# A nanobody interface on methionyl-tRNA formyltransferase

This site on methionyl-tRNA formyltransferase from *Nitrincola nitratireducens* poses a mixed chemical problem: a strand rich in aliphatic side chains lies among loops bearing histidine, glutamine and leucine. A binder must cover the nonpolar surface while satisfying the polar groups it takes away from water. All structures and effects here are computed rather than measured, each outcome coming from a comparison of predicted interfaces.

Target sequence: MHLARHVRGLNPWPVAWCQLNDQILRVWDAQAIDTNTPHAEPGTLVAITKEQLIIAVGEGALALNTIQLPGHKAQPVSALLNGKHPFLLQQRFY

Starting nanobody: DVQLVESGGGLVQPGGSLRLSCAASGRTSSIKSVGWFRQAPGKEREFVVAIPVPLKGNDAVSLEGRFTISRDNAKNTVYLQINSLRPEDTAVYYCASKLRDSYYGASSPEDYDYWGQGTLVTVSS

Predicted structure:
Amino acid sequence: MHLARHVRGLNPWPVAWCQLNDQILRVWDAQAIDTNTPHAEPGTLVAITKEQLIIAVGEGALALNTIQLPGHKAQPVSALLNGKHPFLLQQRFY
Amino acid sequence: DVQLVESGGGLVQPGGSLRLSCAASGRTSSIKSVGWFRQAPGKEREFVVAIPVPLKGNDAVSLEGRFTISRDNAKNTVYLQINSLRPEDTAVYYCASKLRDSYYGASSPEDYDYWGQGTLVTVSS
């Protein structure tokens, strides 16, 4: 819920953030997807594509394009998905 | 063991649509996720999308662009709807299943346990 409220309608300024596994992630680039509302709880990782993490929100979904893990540079999701990463389908982002 | 069968491929005109199906049988309760991959002639296999299975409901998830992925839990079937087809979508489309959660890439073919034989999509004018 916190991420959806902060990132909806946002550009890179200001940087939004969310929590995954008790860690704070910064979201540098995200995009609202005008789609049917998934039945998953808000914050649930409902799909992974080559370049995006798709997160359920209250109305529609949020596609995350660029994120920053703690202690690392901001990276495109595509780069993060090439190696070991913390994302599991059905996890909740807060 | 899990068996996966893709269907729904065919020859279509640019701008058309297809719905690909991935029907699972066997130990389907063990499946944690399903991914779609495609391989165009002369190219390496490319990751398209992955979703959890099971997820509550029979949600459709619209992806950026022209793809929608959905599922029918009662039929153990995952669907990939491809709209506004282009010649570059020509490929053999494969579905694959994982039986375990993995921190490696939904995008890594090596992490998938079972694969279908593929269904050919040809987009030509």

Numbering runs sequentially along each chain, without an antibody scheme. All mutations are in the binder, and each mutant is built on the running best, initially the starting nanobody.

In the starting model, binder Ala50 in CDR2 forms a backbone hydrogen bond with target Ile48. From the binder's framework, Phe47 covers target Ile48, Thr49 and Lys50, and Glu46 forms a salt bridge with that lysine. CDR3 meets the target loop around His85.

## The CDR loops and their target patches

Mutating tyrosine 103 to tryptophan and alanine 106 to valine, both in CDR3, is predicted to be neutral. The indole reaches target Leu45, Ile48 and Leu53, and its backbone hydrogen bond moves from target His85 to Phe87, while Val106 stays against target Ile48. Lost CDR2 packing may offset the added coverage, and neither mutation is kept.

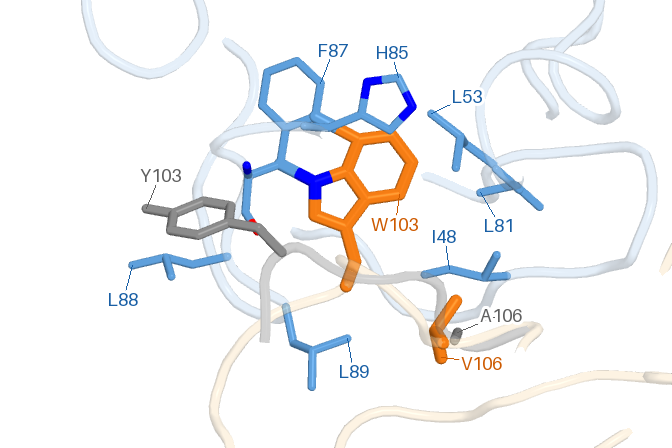
Tyrosine 103 to tryptophan and alanine 106 to valine near target Ile48, His85 and Phe87, with the old binder overlaid on the new pose, old side chains gray, new ones orange and target residues blue. Throughout, dashed lines are the polar contacts of just the one model drawn; some don't hold up in repeat predictions, and the text doesn't count them.

With lysine 32 to glutamate in CDR1 and proline 54 to asparagine in CDR2, the modelled interface improves, and this mutant becomes the running best. Asn54 hydrogen-bonds to target Gln90, which proline only grazes. Glu32 just reaches target Leu89 and Gln90, whereas lysine has no stable partner. Either mutation could be responsible.

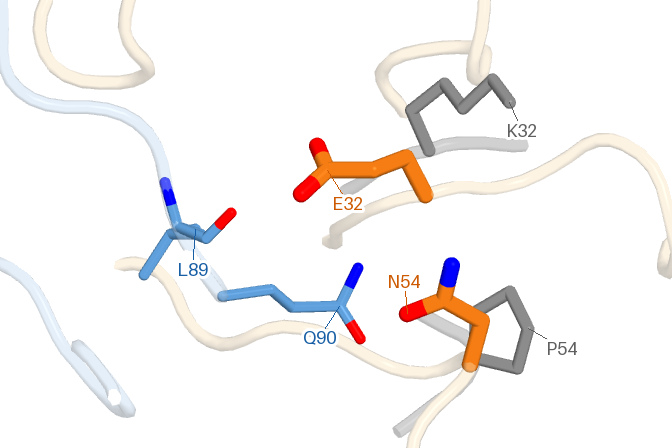
Proline 54 to asparagine and lysine 32 to glutamate beside target Leu89 and Gln90.

The pairing of lysine 56 to proline in CDR2 with arginine 100 to leucine in CDR3 scores level with the running best and is set aside. Position 56 only brushes target His39, and position 100 has no lasting contact before or after, so these charges appear dispensable.

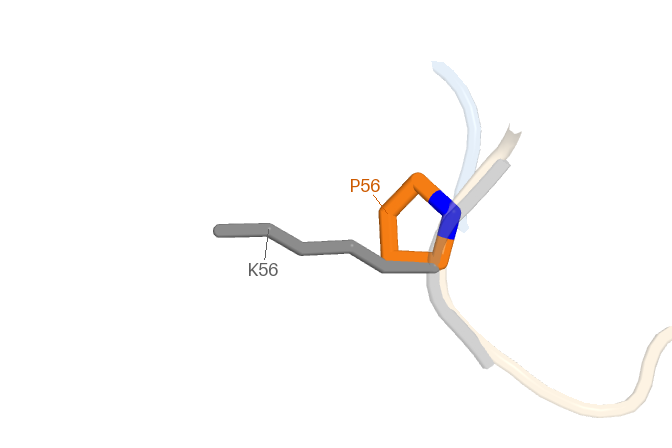
Lysine 56 to proline, with no target residue near enough to draw.

Changing alanine 50 to phenylalanine and proline 52 to methionine is predicted to be strongly deleterious. The mutant cannot be placed reliably, so its contacts are unknown. Both original residues lie against the target strand, Ala50 at Ile48 and Pro52 at Val46, where bulkier side chains plausibly prevent a close approach.

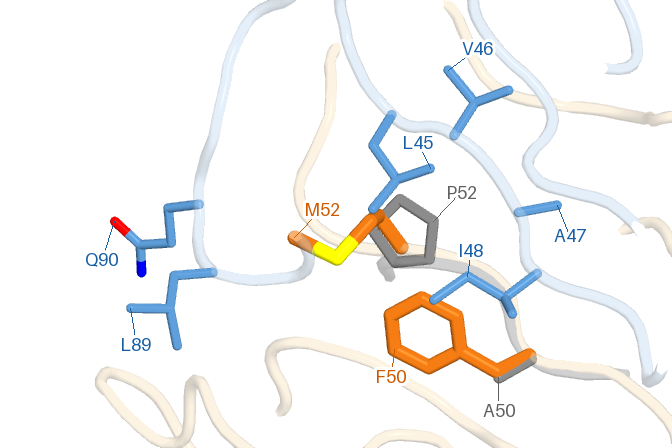
Proline 52 to methionine and alanine 50 to phenylalanine with target Val46, Ile48 and Leu89.

The mutant carrying serine 33 to threonine in CDR1 and alanine 106 to phenylalanine scores below the running best. Thr33 gains packing against target Leu89, and Phe106 against target Ile48, Leu81 and His85. However, binder Ser107 loses its hydrogen bonds to target Leu81 and His85, a cost that the new nonpolar contact may not repay.

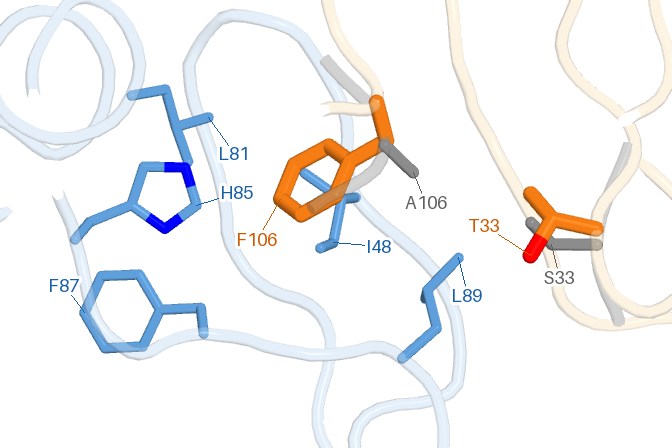
Alanine 106 to phenylalanine and serine 33 to threonine among target Ile48, Leu81, His85 and Leu89.

Lysine 56 to asparagine with asparagine 58 to methionine, both in CDR2, leaves the modelled interface about as good as before and is not retained. Asn56 remains at the fringe of target His39, while Met58 finds target Val46. Nearby, target Thr35 trades a hydrogen bond with binder Ala60 for packing with binder Ser62, suggesting an even exchange overall.

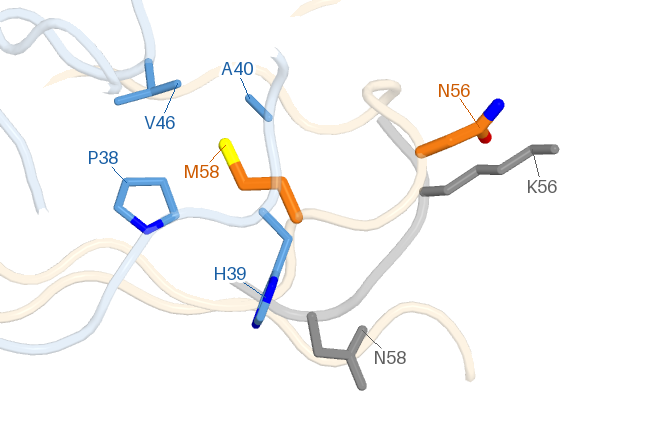
Asparagine 58 to methionine and lysine 56 to asparagine near target His39 and Val46, with the old binder overlaid on the new pose.

On mutation of leucine 55 to tryptophan in CDR2 and serine 107 to lysine in CDR3, the modelled interface deteriorates. Trp55 rests on target Gln90 as leucine does. Lys107 replaces serine's hydrogen bonds to target Leu81 and His85 with others to target Lys50, Ser78 and Asn82. A positive charge beside target Lys50 may be costly, although the contacts do not settle the cause.

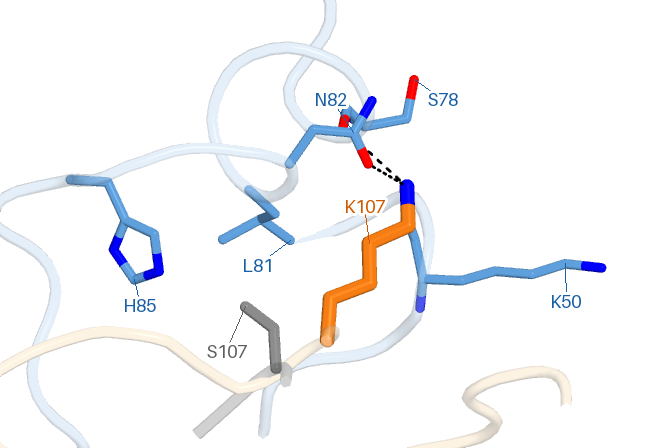
Serine 107 to lysine among target Lys50, Ser78, Leu81, Asn82 and His85.

Serine 33 to phenylalanine together with tyrosine 104 to phenylalanine in CDR3 is predicted to be neutral, and the running best stands. The pose shifts, with Phe33 covering target Leu45, Ile48 and Leu89, and position 104 leaving target Lys84 for Leu80 and Leu89. Binder Pro52 loses target Leu89 and Gln90, so the rings seem mainly to redistribute contact.

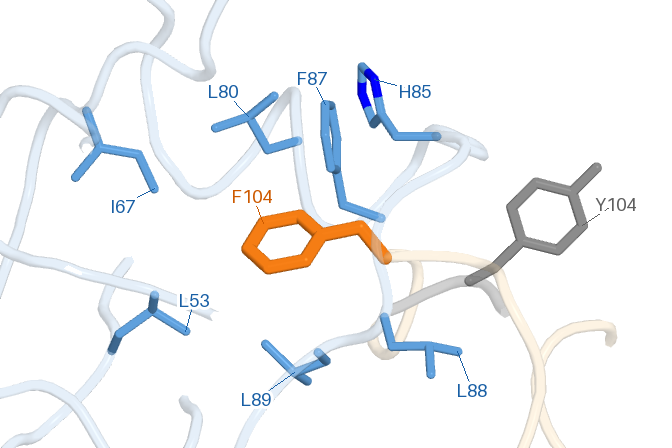
Tyrosine 104 to phenylalanine near target Leu80, His85 and Leu89, with the old binder overlaid on the new pose.

## CDR2, the target strand and target Gln90

A mutant with proline 52 to aspartate and aspartate 59 to serine scores far below the running best. No dependable pose emerges. A carboxylate would be poorly solvated between target Val46 and Leu89, and serine may fail to replace the hydrogen bonds from binder Asp59 to target His39. The two effects cannot be separated.

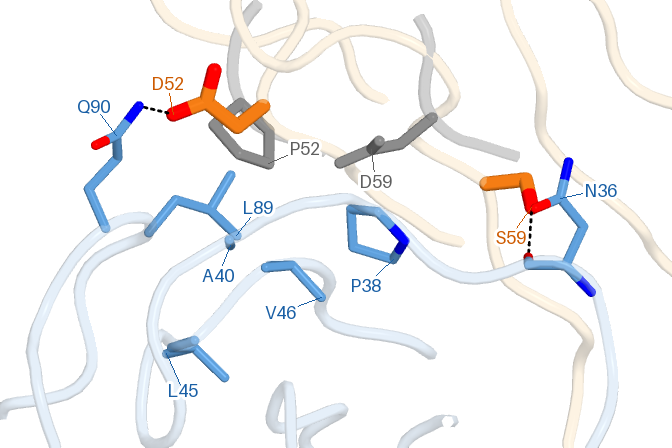
Proline 52 to aspartate and aspartate 59 to serine with target Pro38, Val46 and Leu89.

Reverting asparagine 54 to proline while mutating aspartate 113 to asparagine in CDR3 is predicted to be neutral, so Asn54 stays. The hydrogen bond to target Gln90 disappears, and position 113 remains without a steady partner. This suggests that Glu32 contributes more than Asn54 to their earlier joint gain.

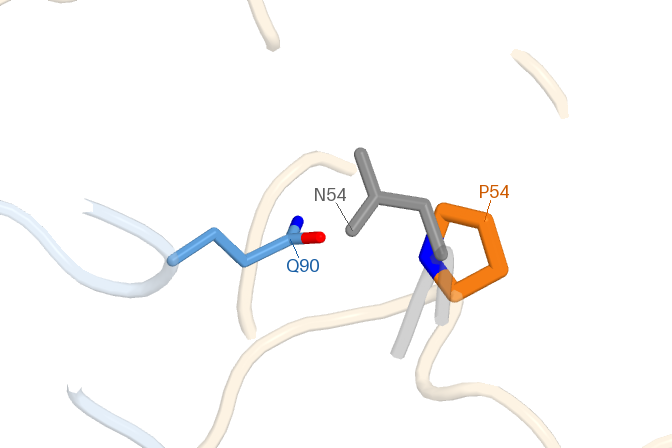
Asparagine 54 to proline beside target Gln90.

With isoleucine 51 to tyrosine and leucine 55 to tyrosine, the modelled interface deteriorates sharply. The original side chains lie against target Ala47 and Gln90 respectively, but the mutant's placement is uncertain. Since position 55 keeps its contact even as tryptophan, crowding at position 51 is the likelier explanation.

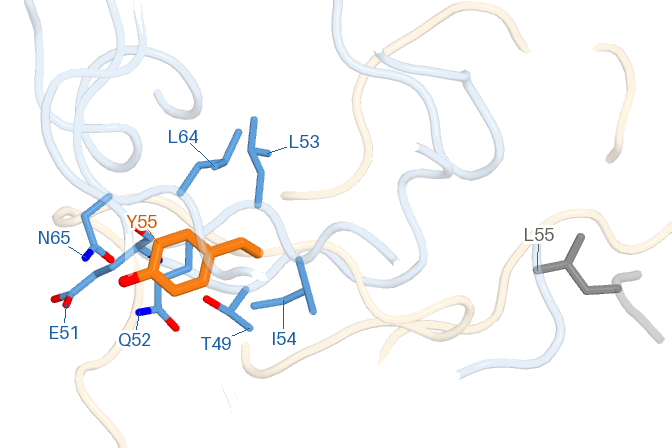
Leucine 55 to tyrosine, with the mutant overlaid on the earlier design's pose, near target Thr49, Gln52 and Ile54.

The combination of proline 52 to alanine and tyrosine 104 to threonine is predicted to be beneficial, and both mutations are carried forward. Unlike proline, alanine has a backbone NH, and Ala52 now hydrogen-bonds to the backbone of target Val46 while still touching target Val46 and Leu89. Thr104 gives up target Lys84 and only skims target Leu88, while binder Glu32 and Ser33 settle against target Gln90 and Leu89. Extended strand pairing is a plausible cause, though it is not isolated.

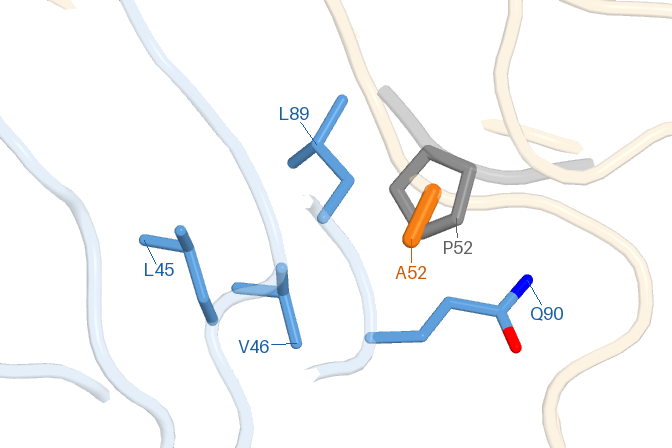
Proline 52 to alanine beside target Leu45, Val46, Leu89 and Gln90.

Serine 33 to methionine with alanine 52 to glutamine scores far below this new running best. Gln52 keeps the backbone bond to target Val46 and adds a hydrogen bond to target Leu45, while Met33 moves to target Ile48. Both positions leave target Leu89, however, and the backbones of binder Glu32 and Val53 release target Gln90. The longer side chains probably displace that target loop.

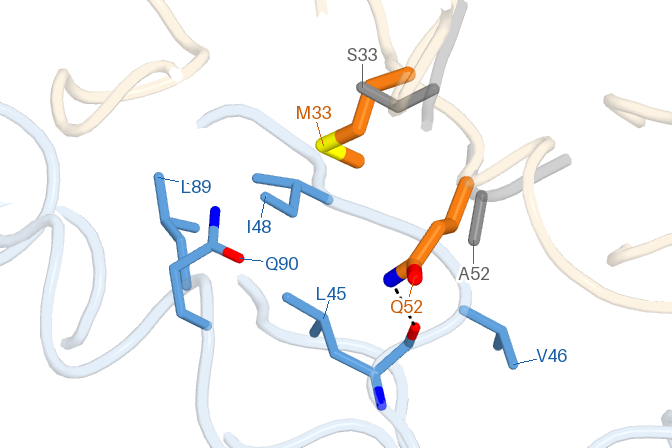
Alanine 52 to glutamine and serine 33 to methionine among target Leu45, Val46, Ile48 and Leu89.

Mutation of alanine 50 to methionine and glycine 57 to serine is predicted to be highly deleterious. Met50 retains its backbone bond to target Ile48 and reaches target Leu89, and Ser57 leans on target His39. Binder Ser33 and Glu32 lose their hold on target Leu89 and Gln90, suggesting that methionine takes up space that CDR1 needs.

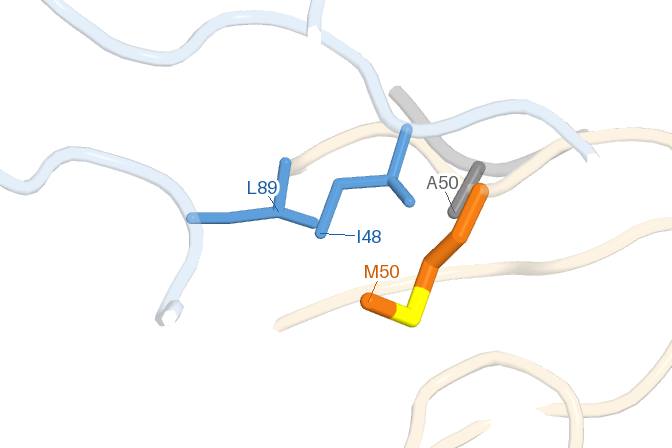
Alanine 50 to methionine with target Ile48 and Leu89.

For alanine 50 to tyrosine and threonine 104 to isoleucine, the modelled interface deteriorates severely. There is no trustworthy pose from which to read new contacts. Thr104 is marginal beforehand, whereas Ala50 pairs with target Ile48, so bulk at position 50 is again the suspected cause.

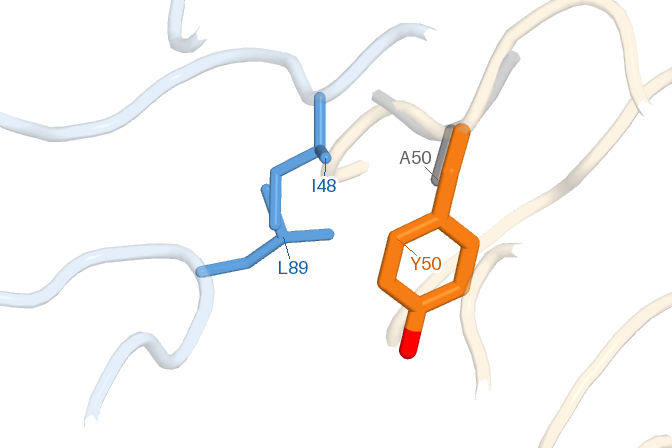
Alanine 50 to tyrosine with target Ile48 and Leu89.

The double reversion of glutamate 32 to lysine and alanine 52 to proline scores far below the running best. Pro52 preserves the nonpolar packing but cannot donate the hydrogen bond to target Val46. Lys32 loses both the packing and the backbone bond at target Gln90. At least one of the replaced residues thus appears important.

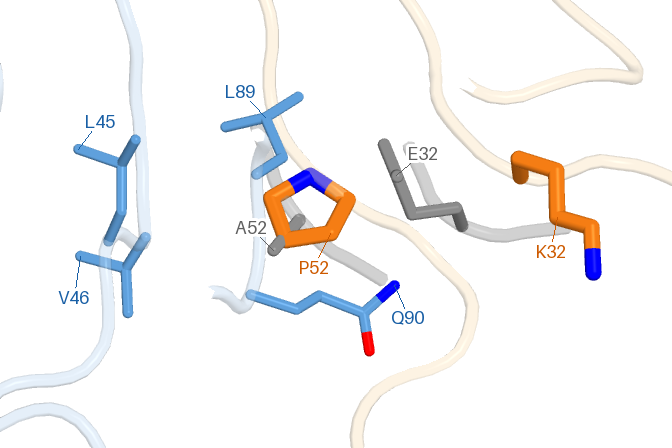
Alanine 52 to proline and glutamate 32 to lysine near target Val46, Leu89 and Gln90.

## The target loops around His85 and His39

Leucine 55 to isoleucine with threonine 104 to isoleucine is predicted to be neutral and is not adopted. Ile55 preserves the contact with target Gln90, and Ile104 reaches target Lys84. Tolerance of Ile104 here further implicates Tyr50 in the earlier mutant containing both.

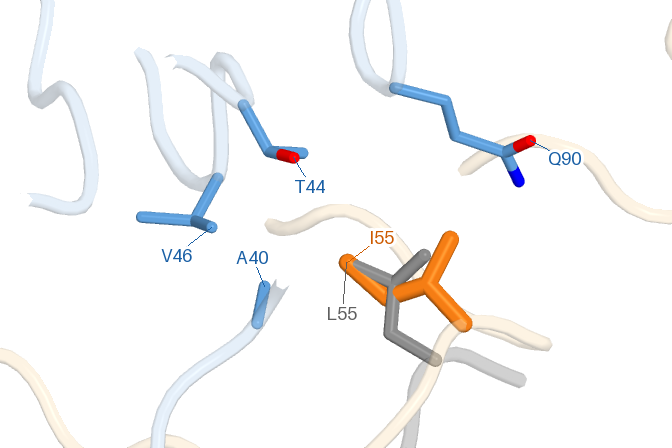
Leucine 55 to isoleucine among target Ala40, Thr44, Val46 and Gln90.

The CDR3 mutant with tyrosine 103 to arginine and serine 107 to threonine scores above the running best and replaces it. Arg103, like the tyrosine, hardly meets target Leu88. Thr107, with its added methyl group, rests against target Leu81 in place of serine's hydrogen bond. The gain may be indirect, because binder Thr104 now hydrogen-bonds to the backbone of target His85 and nestles against target Pro86 and Phe87.

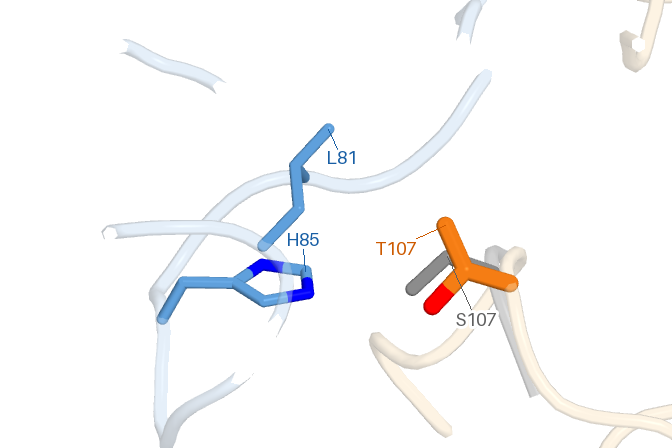
Serine 107 to threonine beside target Leu81 and His85.

Aspartate 59 to alanine in CDR2 with glycine 105 to serine in CDR3 is predicted to be deleterious. Ala59 still touches target Pro38 but loses the hydrogen bond to the backbone of target His39. Ser105 makes only glancing contacts, while its neighbour Thr104 loses its bond to target His85 and its packing against target Pro86. Either the missing carboxylate or reduced loop flexibility could account for this.

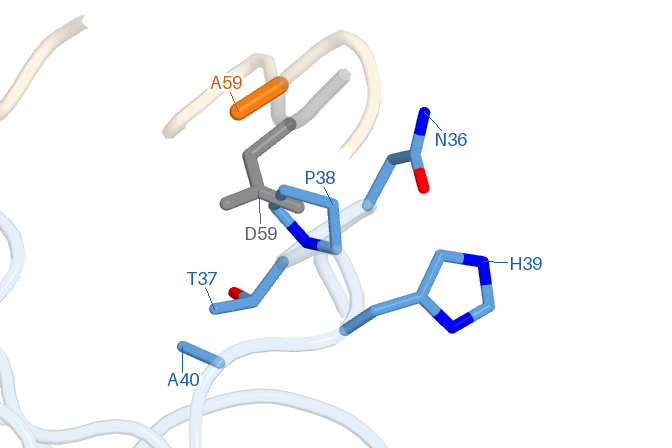
Aspartate 59 to alanine beside target Pro38, His39 and Ala40.

## The interface as a whole

The best design overall carries lysine 32 to glutamate, proline 52 to alanine, proline 54 to asparagine, tyrosine 103 to arginine, tyrosine 104 to threonine and serine 107 to threonine. It scores far above the starting nanobody, and its interface is predicted with confidence.

Final sequence: DVQLVESGGGLVQPGGSLRLSCAASGRTSSIESVGWFRQAPGKEREFVVAIAVNLKGNDAVSLEGRFTISRDNAKNTVYLQINSLRPEDTAVYYCASKLRDSRTGATSPEDYDYWGQGTLVTVSS

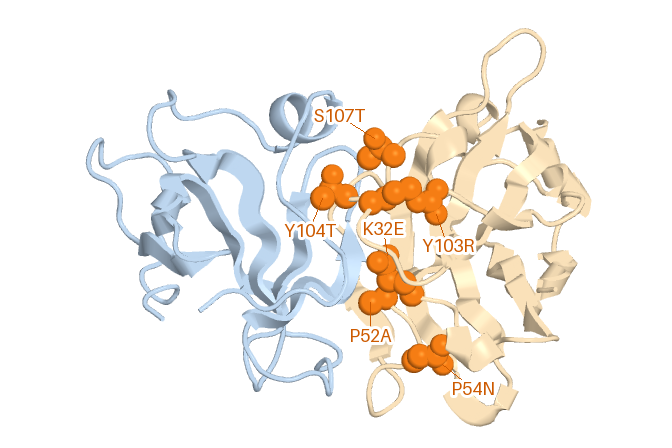
The final complex, with the target pale blue, the binder pale orange and side chains that differ from the start as orange spheres.

The predictions favor a binder whose CDR2 backbone pairs with the target strand, with alanine at positions 50 and 52 opposite target Ile48 and Val46. Beside this pairing, binder Glu32, a small Ser33, the Val53 backbone and an aliphatic residue at 55 hold target Leu89 and Gln90. The framework supplies an aromatic Phe47 and an acidic Glu46 at target Lys50. On the flanks, the models favor binder Asp59 as a hydrogen-bond acceptor for target His39, and threonines at 104 and 107 against the target's His85 loop and Leu81. Binder positions 54, 56, 58, 100 and 113 appear tolerant of the changes tried.

The predictions disfavor bulky replacements at binder positions 50 to 52, charge or proline at 52, and mutants that remove Asp59 or introduce Phe106 or Lys107. Because every mutation comes with a partner, these assignments remain inferences. Overall, the models favor compact side chains that preserve backbone hydrogen bonds over larger ones that merely add nonpolar contact.